Side-chain swaps in a nanobody against a bacterial SCP2 domain-containing protein

The target is a bacterial SCP2 domain-containing protein: METHMSDINECLKAANDFKDKMNDNLKVRKLLKRWNPLIHFDTRDSDIKLSFGMSGGMAVSVESGHVGNAELTVTFPTAKDLVDMFYGKLDPTPMYLSGDILVKGHQADVIKLDAITMIIWPEK

The starting nanobody, numbered sequentially along its chain: QVQLQESGGGLVQAGGSLRLSCAASGNLEGVLYVGWYRQAPGKEREFVAGITLRGAYYADSVKGRFTISRDNAKNTVYLQMNSLKPEDTAVYYCAALDLEEDVWYWGQGTQVTVSS

Backbone model:
């Protein structure tokens, strides 16, 4: 566990910023209206765990820890990588294909996460 | 509601080239990913290459030899396969993920056979 105990606070802030940005986007709501996951995120380099809930194409919860029963768990190499994904600074797809990001559950759901980031954080 | 039609397969000698095409039709509004997968006899279907709005992705076994591209005017995704090896022999499938319907669509496949 790193000495930077503020890493969970940074991850939670990033997750909440992602939630707010996607919830302002009608295209995300339309495209993902049938995708209602509870997602567990964690990291390998630290003891970061958070839960991200979606319903009807909207993010409805962000919580510290792995709460509830998630059908999808996504494990990032570092807390920075997780933060960067939420801000659209990191493309998770090649990291998933290389095995650097691990997915437990429906494997193609990382493509859905990337699609959200592409829609809400337009390139430059 | 999405239909995928592969073409371009065939028999080719090792070291040769083929270009596969995947023509998509129907309601493509929710389709943000198209990929190529292959299945050799007695093996599981495996990822070959994929394309999203961010760009192209490749399996390690085909990097440097295969190139995926798209022509949005024709709703067609291509797989250029160069330096083909006998190990590339498989049925190649085009797949599209429709995010709105949360469903995968698959083509019927096209056979690629690489002889030594």
């Amino acid at each position: 566990m790193e000495t930077h105990m503020s890493d969970i606070n940074e991850c939670l802030k990033a997750a909440n910023d992602f939630k707010d940005k996607m919830n302002d986007n009608l295209k995300v709501r339309k495209l993902l209206k049938r995708w209602n996951p509870l997602i567990h995120f964690d990291t390998r380099d630290s003891d970061i765990k958070l839960s991200f809930g979606m319903s009807g194409g909207m993010a409805v919860s962000v919580e510290s820890g792995h709460v509830g029963n998630a059908e999808l768990t996504v494990t990032f190499p570092t807390a920075k990588d997780l933060v960067d994904m939420f801000y659209g600074k990191l493309d998770p797809t090649p990291m998933y294909l290389s095995g650097d990001i691990l997915v437990k559950g429906h494997q193609a759901d990382v493509i859905k996460l990337d699609a959200i980031t592409m829609i809400i954080w337009p390139e430059k | 509601q999405v239909q995928l039609q592969e073409s371009g397969g065939g028999l080719v000698q090792a070291g040769g080239s083929l270009r596969l095409s995947c023509a998509a039709s129907g309601n493509l509004e929710g389709v943000l990913y198209v990929g190529w997968y292959r299945q050799a006899p007695g093996k599981e279907r495996e990822f070959v290459a994929g394309i999203t709005l961010r760009g192209a992705y490749y399996a390690d076994s085909v990097k440097g030899r295969f190139t995926i591209s798209r022509d949005n005017a024709k709703n067609t995704v291509y797989l250029q396969m160069n330096s083909l090896k006998p190990e590339d022999t498989a049925v190649y499938y085009c797949a599209a993920l429709d995010l709105e319907e949360d469903v995968w669509y698959w083509g019927q496949g096209t056979q690629v056979t690489v002889s030594s």

All structures and binding effects here are computed predictions, and none has been checked by experiment.

The first trial, Y57K in CDR2, probably leaves the binder holding the target about as tightly, going by the prediction. Y57 hydrogen bonds to the target's D91 and lies against D91, T93 and P94. Lysine forms a salt bridge to D91 and keeps T93 but loses P94, apparently an even trade. The starting sequence remains the working design.

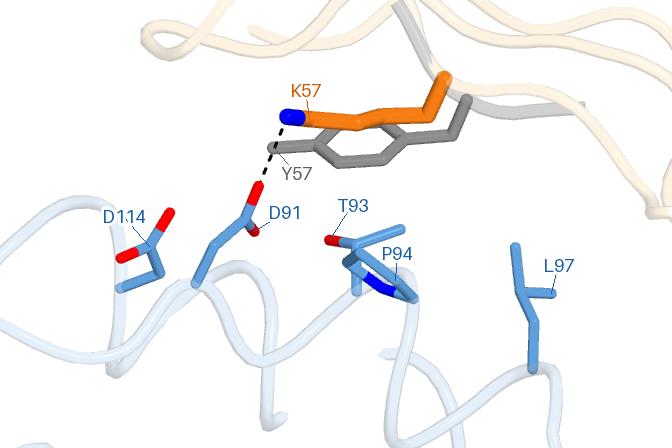
Y57K near target D91, T93, P94, L97 and D114, with the old side chain gray, the new one orange and target residues blue. Each close-up shows one of several predicted models, with close polar atoms joined by dashes; a bond that most other predictions lack is treated as absent in the text.

With L97F in place in CDR3, predicted binding rises sharply. The leucine rests only on target I111, whereas phenylalanine spans A108, I111 and K112 along a helix. Hydrogen bonds also appear from binder Y37 to target Q107 and from the backbone of binder E100 to target R34. The ring likely covers this largely nonpolar patch more fully, and L97F joins the working design.

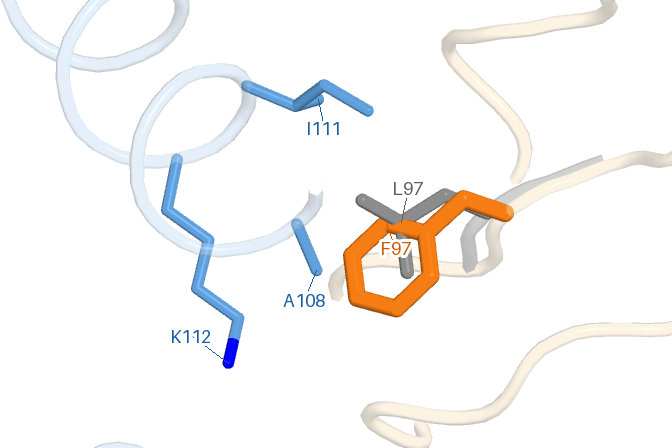
L97F beside target A108, I111 and K112.

Introducing F97W into the binder greatly lowers its predicted affinity. Phenylalanine has a defined seat on target A108, I111 and K112, but the tryptophan variant cannot be placed reliably, so there are no new contacts to read. The double ring may simply be too large. F97 stays.

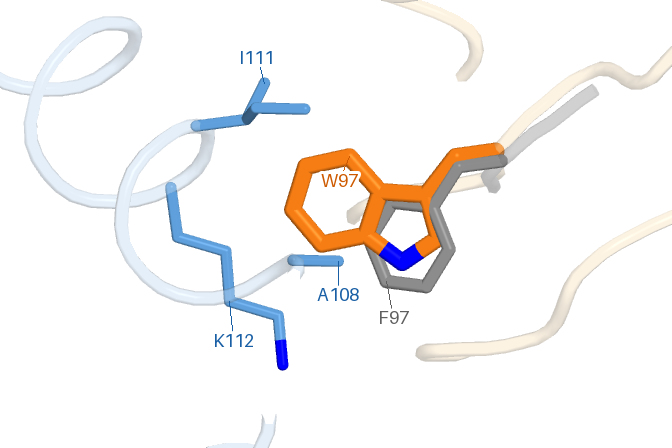
F97W beside target A108, I111 and K112.

F97P is expected to leave the binder gripping far less tightly. Proline keeps target I111 but gives up A108 and K112. Binder E29 loses its salt bridge to target K30 and binder E100 its backbone bond to R34, and new contacts from binder L32 and R54 do not compensate. Proline is probably too short for the patch and may also constrain the loop, so the swap is dropped.

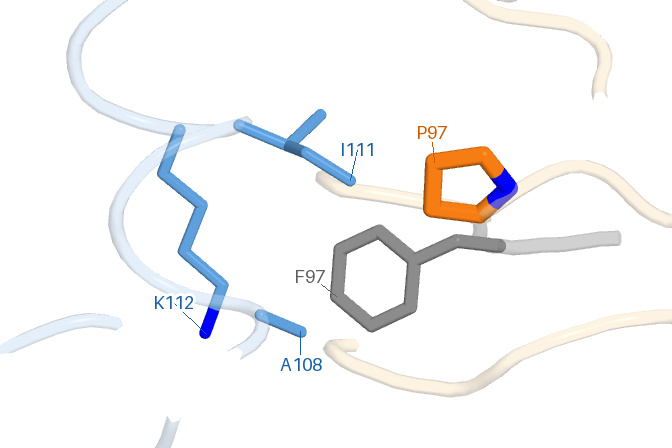
F97P beside target A108, I111 and K112.

With W104M in CDR3, modelled binding falls steeply. Tryptophan lies against target A108 and I111, while methionine only grazes I111. The hydrogen bonds from binder Y37 to target Q107 and between the backbones of binder E100 and target L31 vanish, and binder D102 ends up near the like-charged target D109. This suggests the big ring helps set the binder's position. W104 is kept.

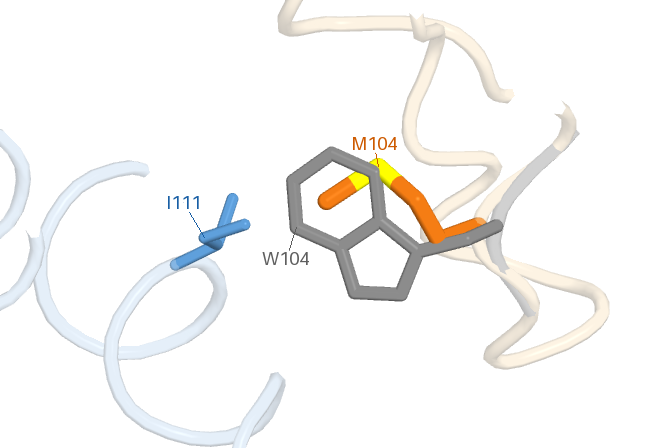
W104M near target I111, with the old binder laid onto the new pose.

Introducing Y33L into CDR1 lowers predicted affinity by a wide margin. Tyrosine hydrogen bonds to target Q107 and presses against I111; leucine loses the bond and hardly reaches I111. Binder Y37 again lets go of target Q107, and binder E100 loses its backbone pairing with L31. This trial alone cannot separate the value of the hydroxyl from that of the ring. The working design is unchanged.

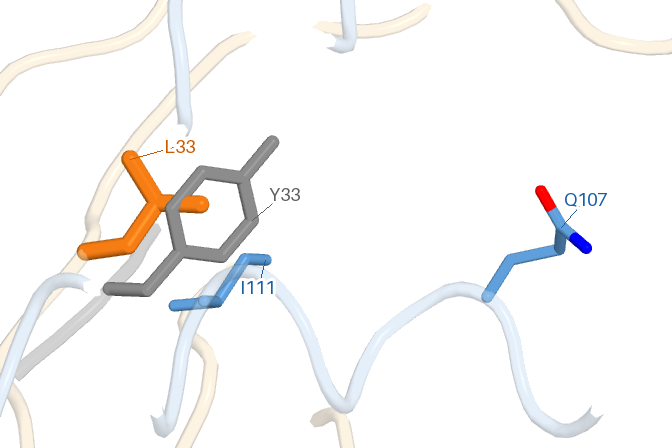
Y33L beside target Q107 and I111.

Y33W is predicted to leave the binder binding more tightly. Tryptophan keeps the contact with target I111 and, like leucine, gives up the hydrogen bond to Q107. That bond therefore looks dispensable, and leucine's trouble was more likely the missing ring. A broader aromatic face may suit I111, although the contacts alone don't explain the gain. Y33W is carried forward alongside L97F.

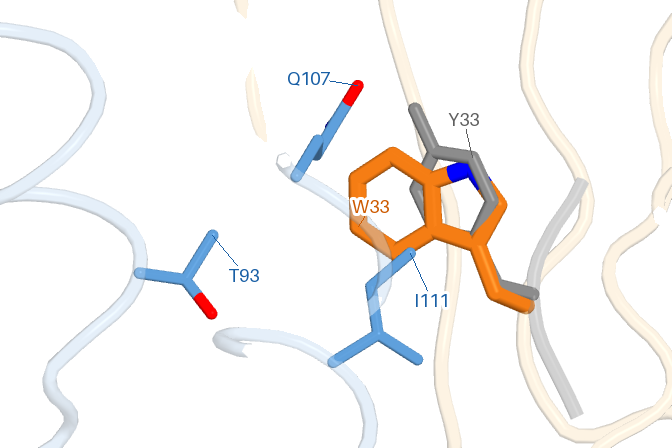
Y33W beside target T93, Q107 and I111.

With F97P tried again, now alongside W33, computed binding drops a long way. Phenylalanine's hold on target A108, I111 and K112 shrinks to a brush with I111, and the links from binder E29 to target K30 and binder Y37 to Q107 go too. Binder L32, T52 and R54 pick up contacts, but neither these nor W33 seem able to replace the ring. F97 remains.

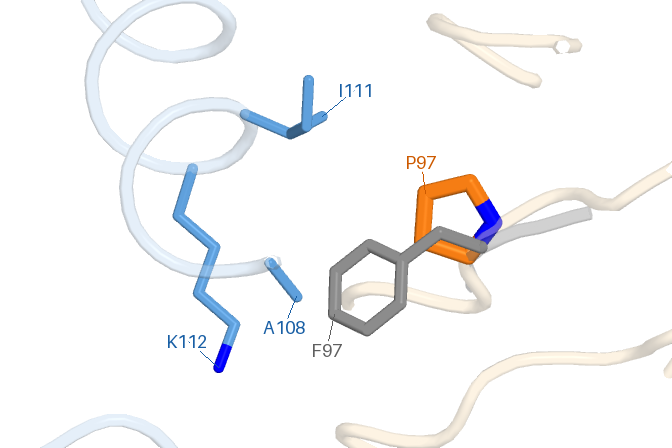
F97P in the W33 design, beside target A108, I111 and K112.

Introducing E29Q into CDR1 keeps predicted affinity about where it is. The glutamate forms a salt bridge with target K30, whereas glutamine finds no lasting partner, and binder W104 also slips off target A108. Salt bridges exposed to water often contribute little, which may be the case here. The working design keeps E29.

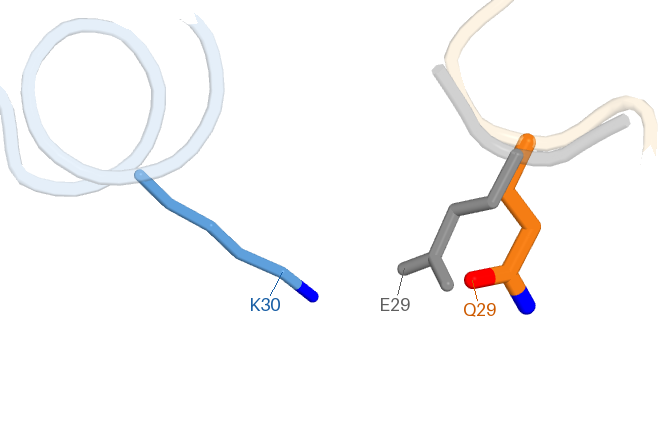
E29Q near target K30.

F97D is expected to leave the binder attached much more weakly. Aspartate makes a salt bridge to target K112 but abandons the ring's packing across A108, I111 and K112. Binder D102 also comes close to the like-charged target D109, and binder R54 loses its hydrogen bond to T117. A charge pair appears to be poor compensation for nonpolar coverage on this helix, and the swap is discarded.

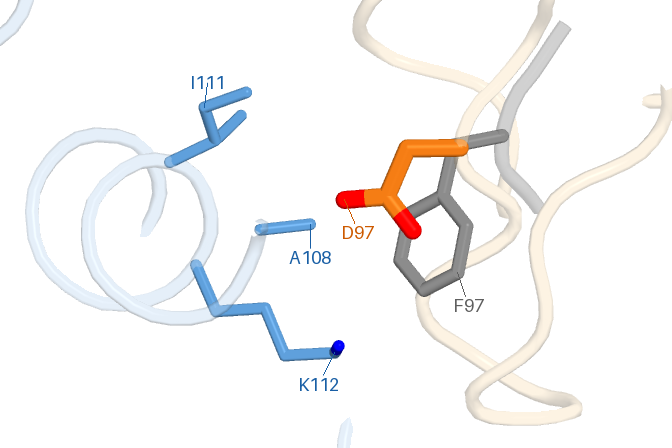
F97D beside target A108, I111 and K112.

With E100W in CDR3, predicted binding falls heavily. The glutamate lies along target K30 and L31 and forms salt bridges to K30 and K33, while its backbone hydrogen bonds to R34 and to the backbone of L31. Tryptophan retains only packing against L31, and binder E29 loses target K30 as well. The bulky ring plausibly pushes the loop out of position. E100 stays.

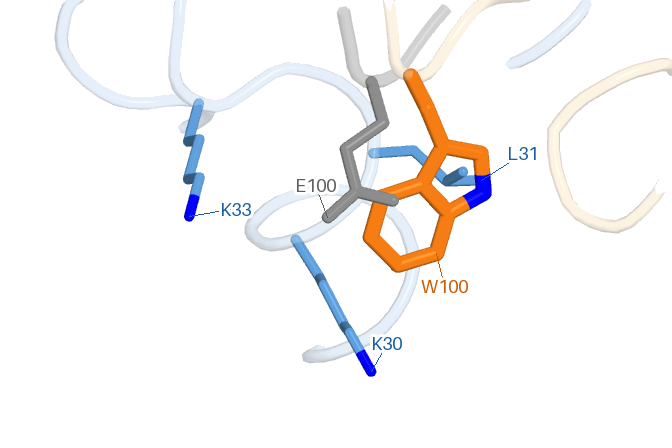
E100W beside target K30, L31 and K33.

Introducing E100M leaves the computed affinity roughly unchanged. Methionine gives up the salt bridges and the bond to target R34, yet still lies along K30 and L31 and preserves the backbone pairing with L31. Read together with the tryptophan trial, this suggests that a slim, flexible side chain and the backbone pairing matter more than charge. With no clear gain, the swap is not adopted.

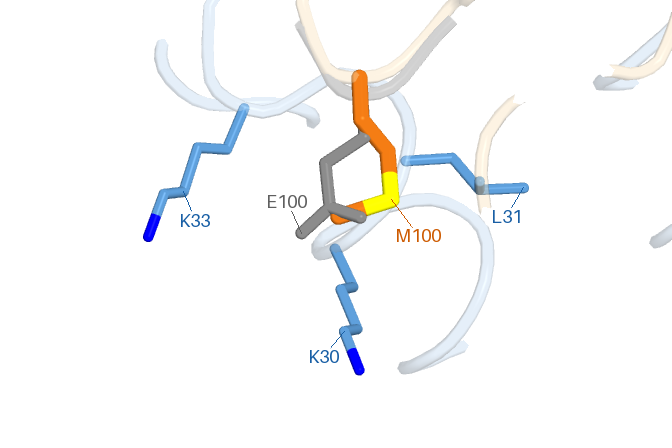
E100M beside target K30, L31 and K33.

R54Y in CDR2 is predicted to leave the binder binding less tightly. Arginine forms salt bridges to target D91 and D114, hydrogen bonds to T117 and leans on M118. Tyrosine keeps only M118, and binder Y57 also stops packing against target D91. This acidic patch seems to prefer a long, positive side chain, and R54 is retained.

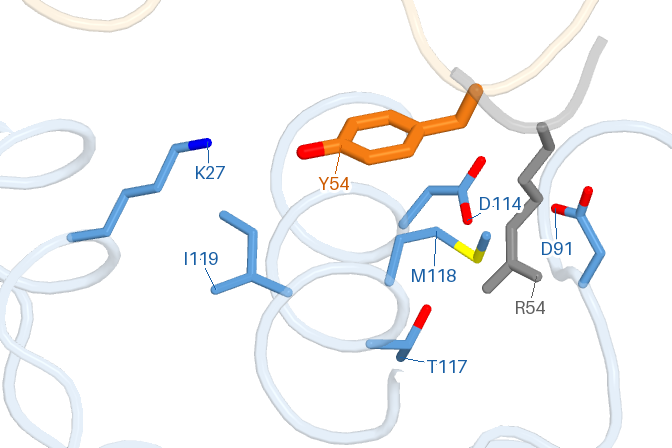
R54Y among target K27, D91, D114, T117, M118 and I119.

With L32Y in CDR1, modelled binding rises. The binder's leucine only skims target L31 and A115, whereas tyrosine settles against I111, D114 and A115 and hydrogen bonds to D114. Binder Y57 gains contact with target L97, while binder E29 loses its bridge to K30 and binder R54 its packing against D114. The ring probably fills underused space, with a hydroxyl suited to the acid at its edge. L32Y enters the working design.

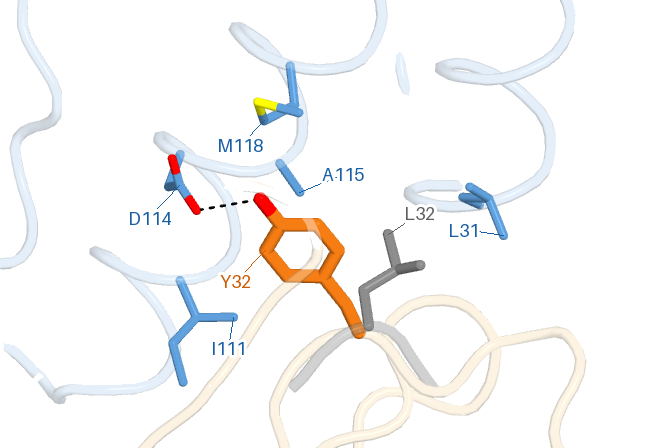
L32Y among target L31, I111, D114, A115 and M118.

Introducing G55A into CDR2 keeps the expected affinity about level. Neither glycine nor alanine makes lasting contact with the target, which likely explains the indifference. The neighboring binder R54 regains its packing against target D114 without evident benefit, and G55 stays.

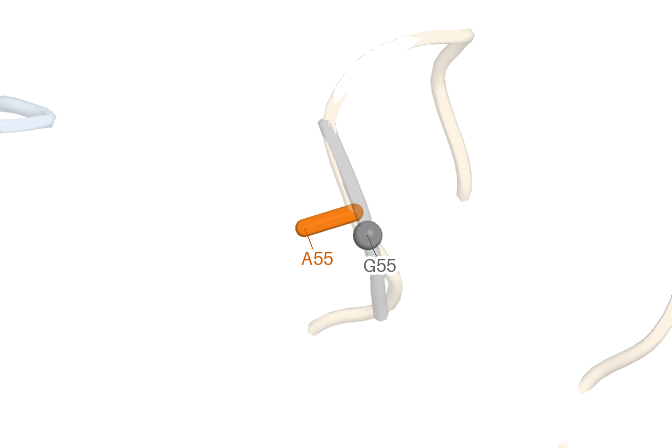
G55A, with no target residue close enough to be drawn.

W104L is predicted to leave the binder holding on far less tightly. Tryptophan rests on target I111, while leucine has no consistent contact. Binder Y37 loses target Q107, binder L99 loses target L32, and the binder's E100 backbone loses R34, despite contacts recovered by binder E29 and R54. As with methionine, removing the ring seems to unsettle the wider interface, so W104 is kept.

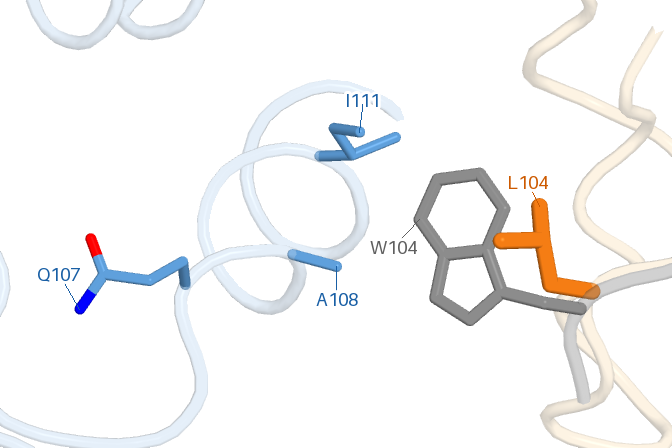
W104L near target Q107, A108 and I111.

The best design overall carries L32Y, Y33W and L97F. Its interface is modelled with confidence, and it is predicted to bind far better than the start: QVQLQESGGGLVQAGGSLRLSCAASGNLEGVYWVGWYRQAPGKEREFVAGITLRGAYYADSVKGRFTISRDNAKNTVYLQMNSLKPEDTAVYYCAAFDLEEDVWYWGQGTQVTVSS

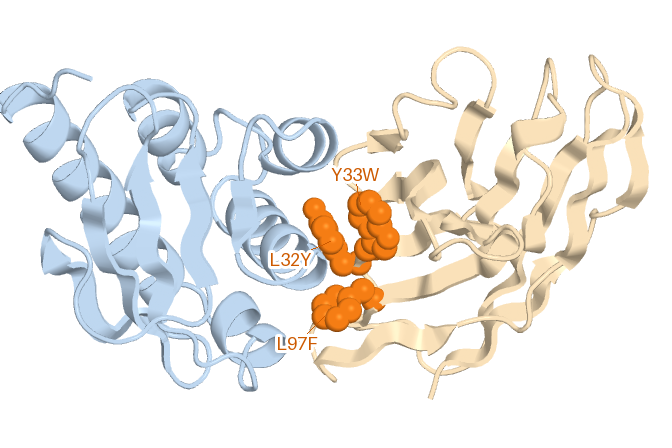
The whole final complex, with the target pale blue, the binder pale orange and the side chains from L32Y, Y33W and L97F as orange spheres.

What the predictions favor most is a cluster of aromatic binder side chains around target I111 and its helix from A108 to A115. That means phenylalanine at binder position 97, tryptophan at 33 and 104, and tyrosine at 32, where it can also hydrogen bond to target D114. Beside that core, they favor arginine at binder position 54 for target D91 and D114, and a flexible glutamate or methionine at 100 that preserves the backbone pairing with target L31.

The binder tolerates glutamine at 29, alanine at 55 and lysine at 57 without a clear predicted gain. The swaps to avoid are leucine at 33, leucine or methionine at 104, tyrosine at 54, and proline or aspartate at 97, even though aspartate offers a salt bridge. Ring size also has to suit the site, since tryptophan is favored at 33 but strongly disfavored at 97 and 100.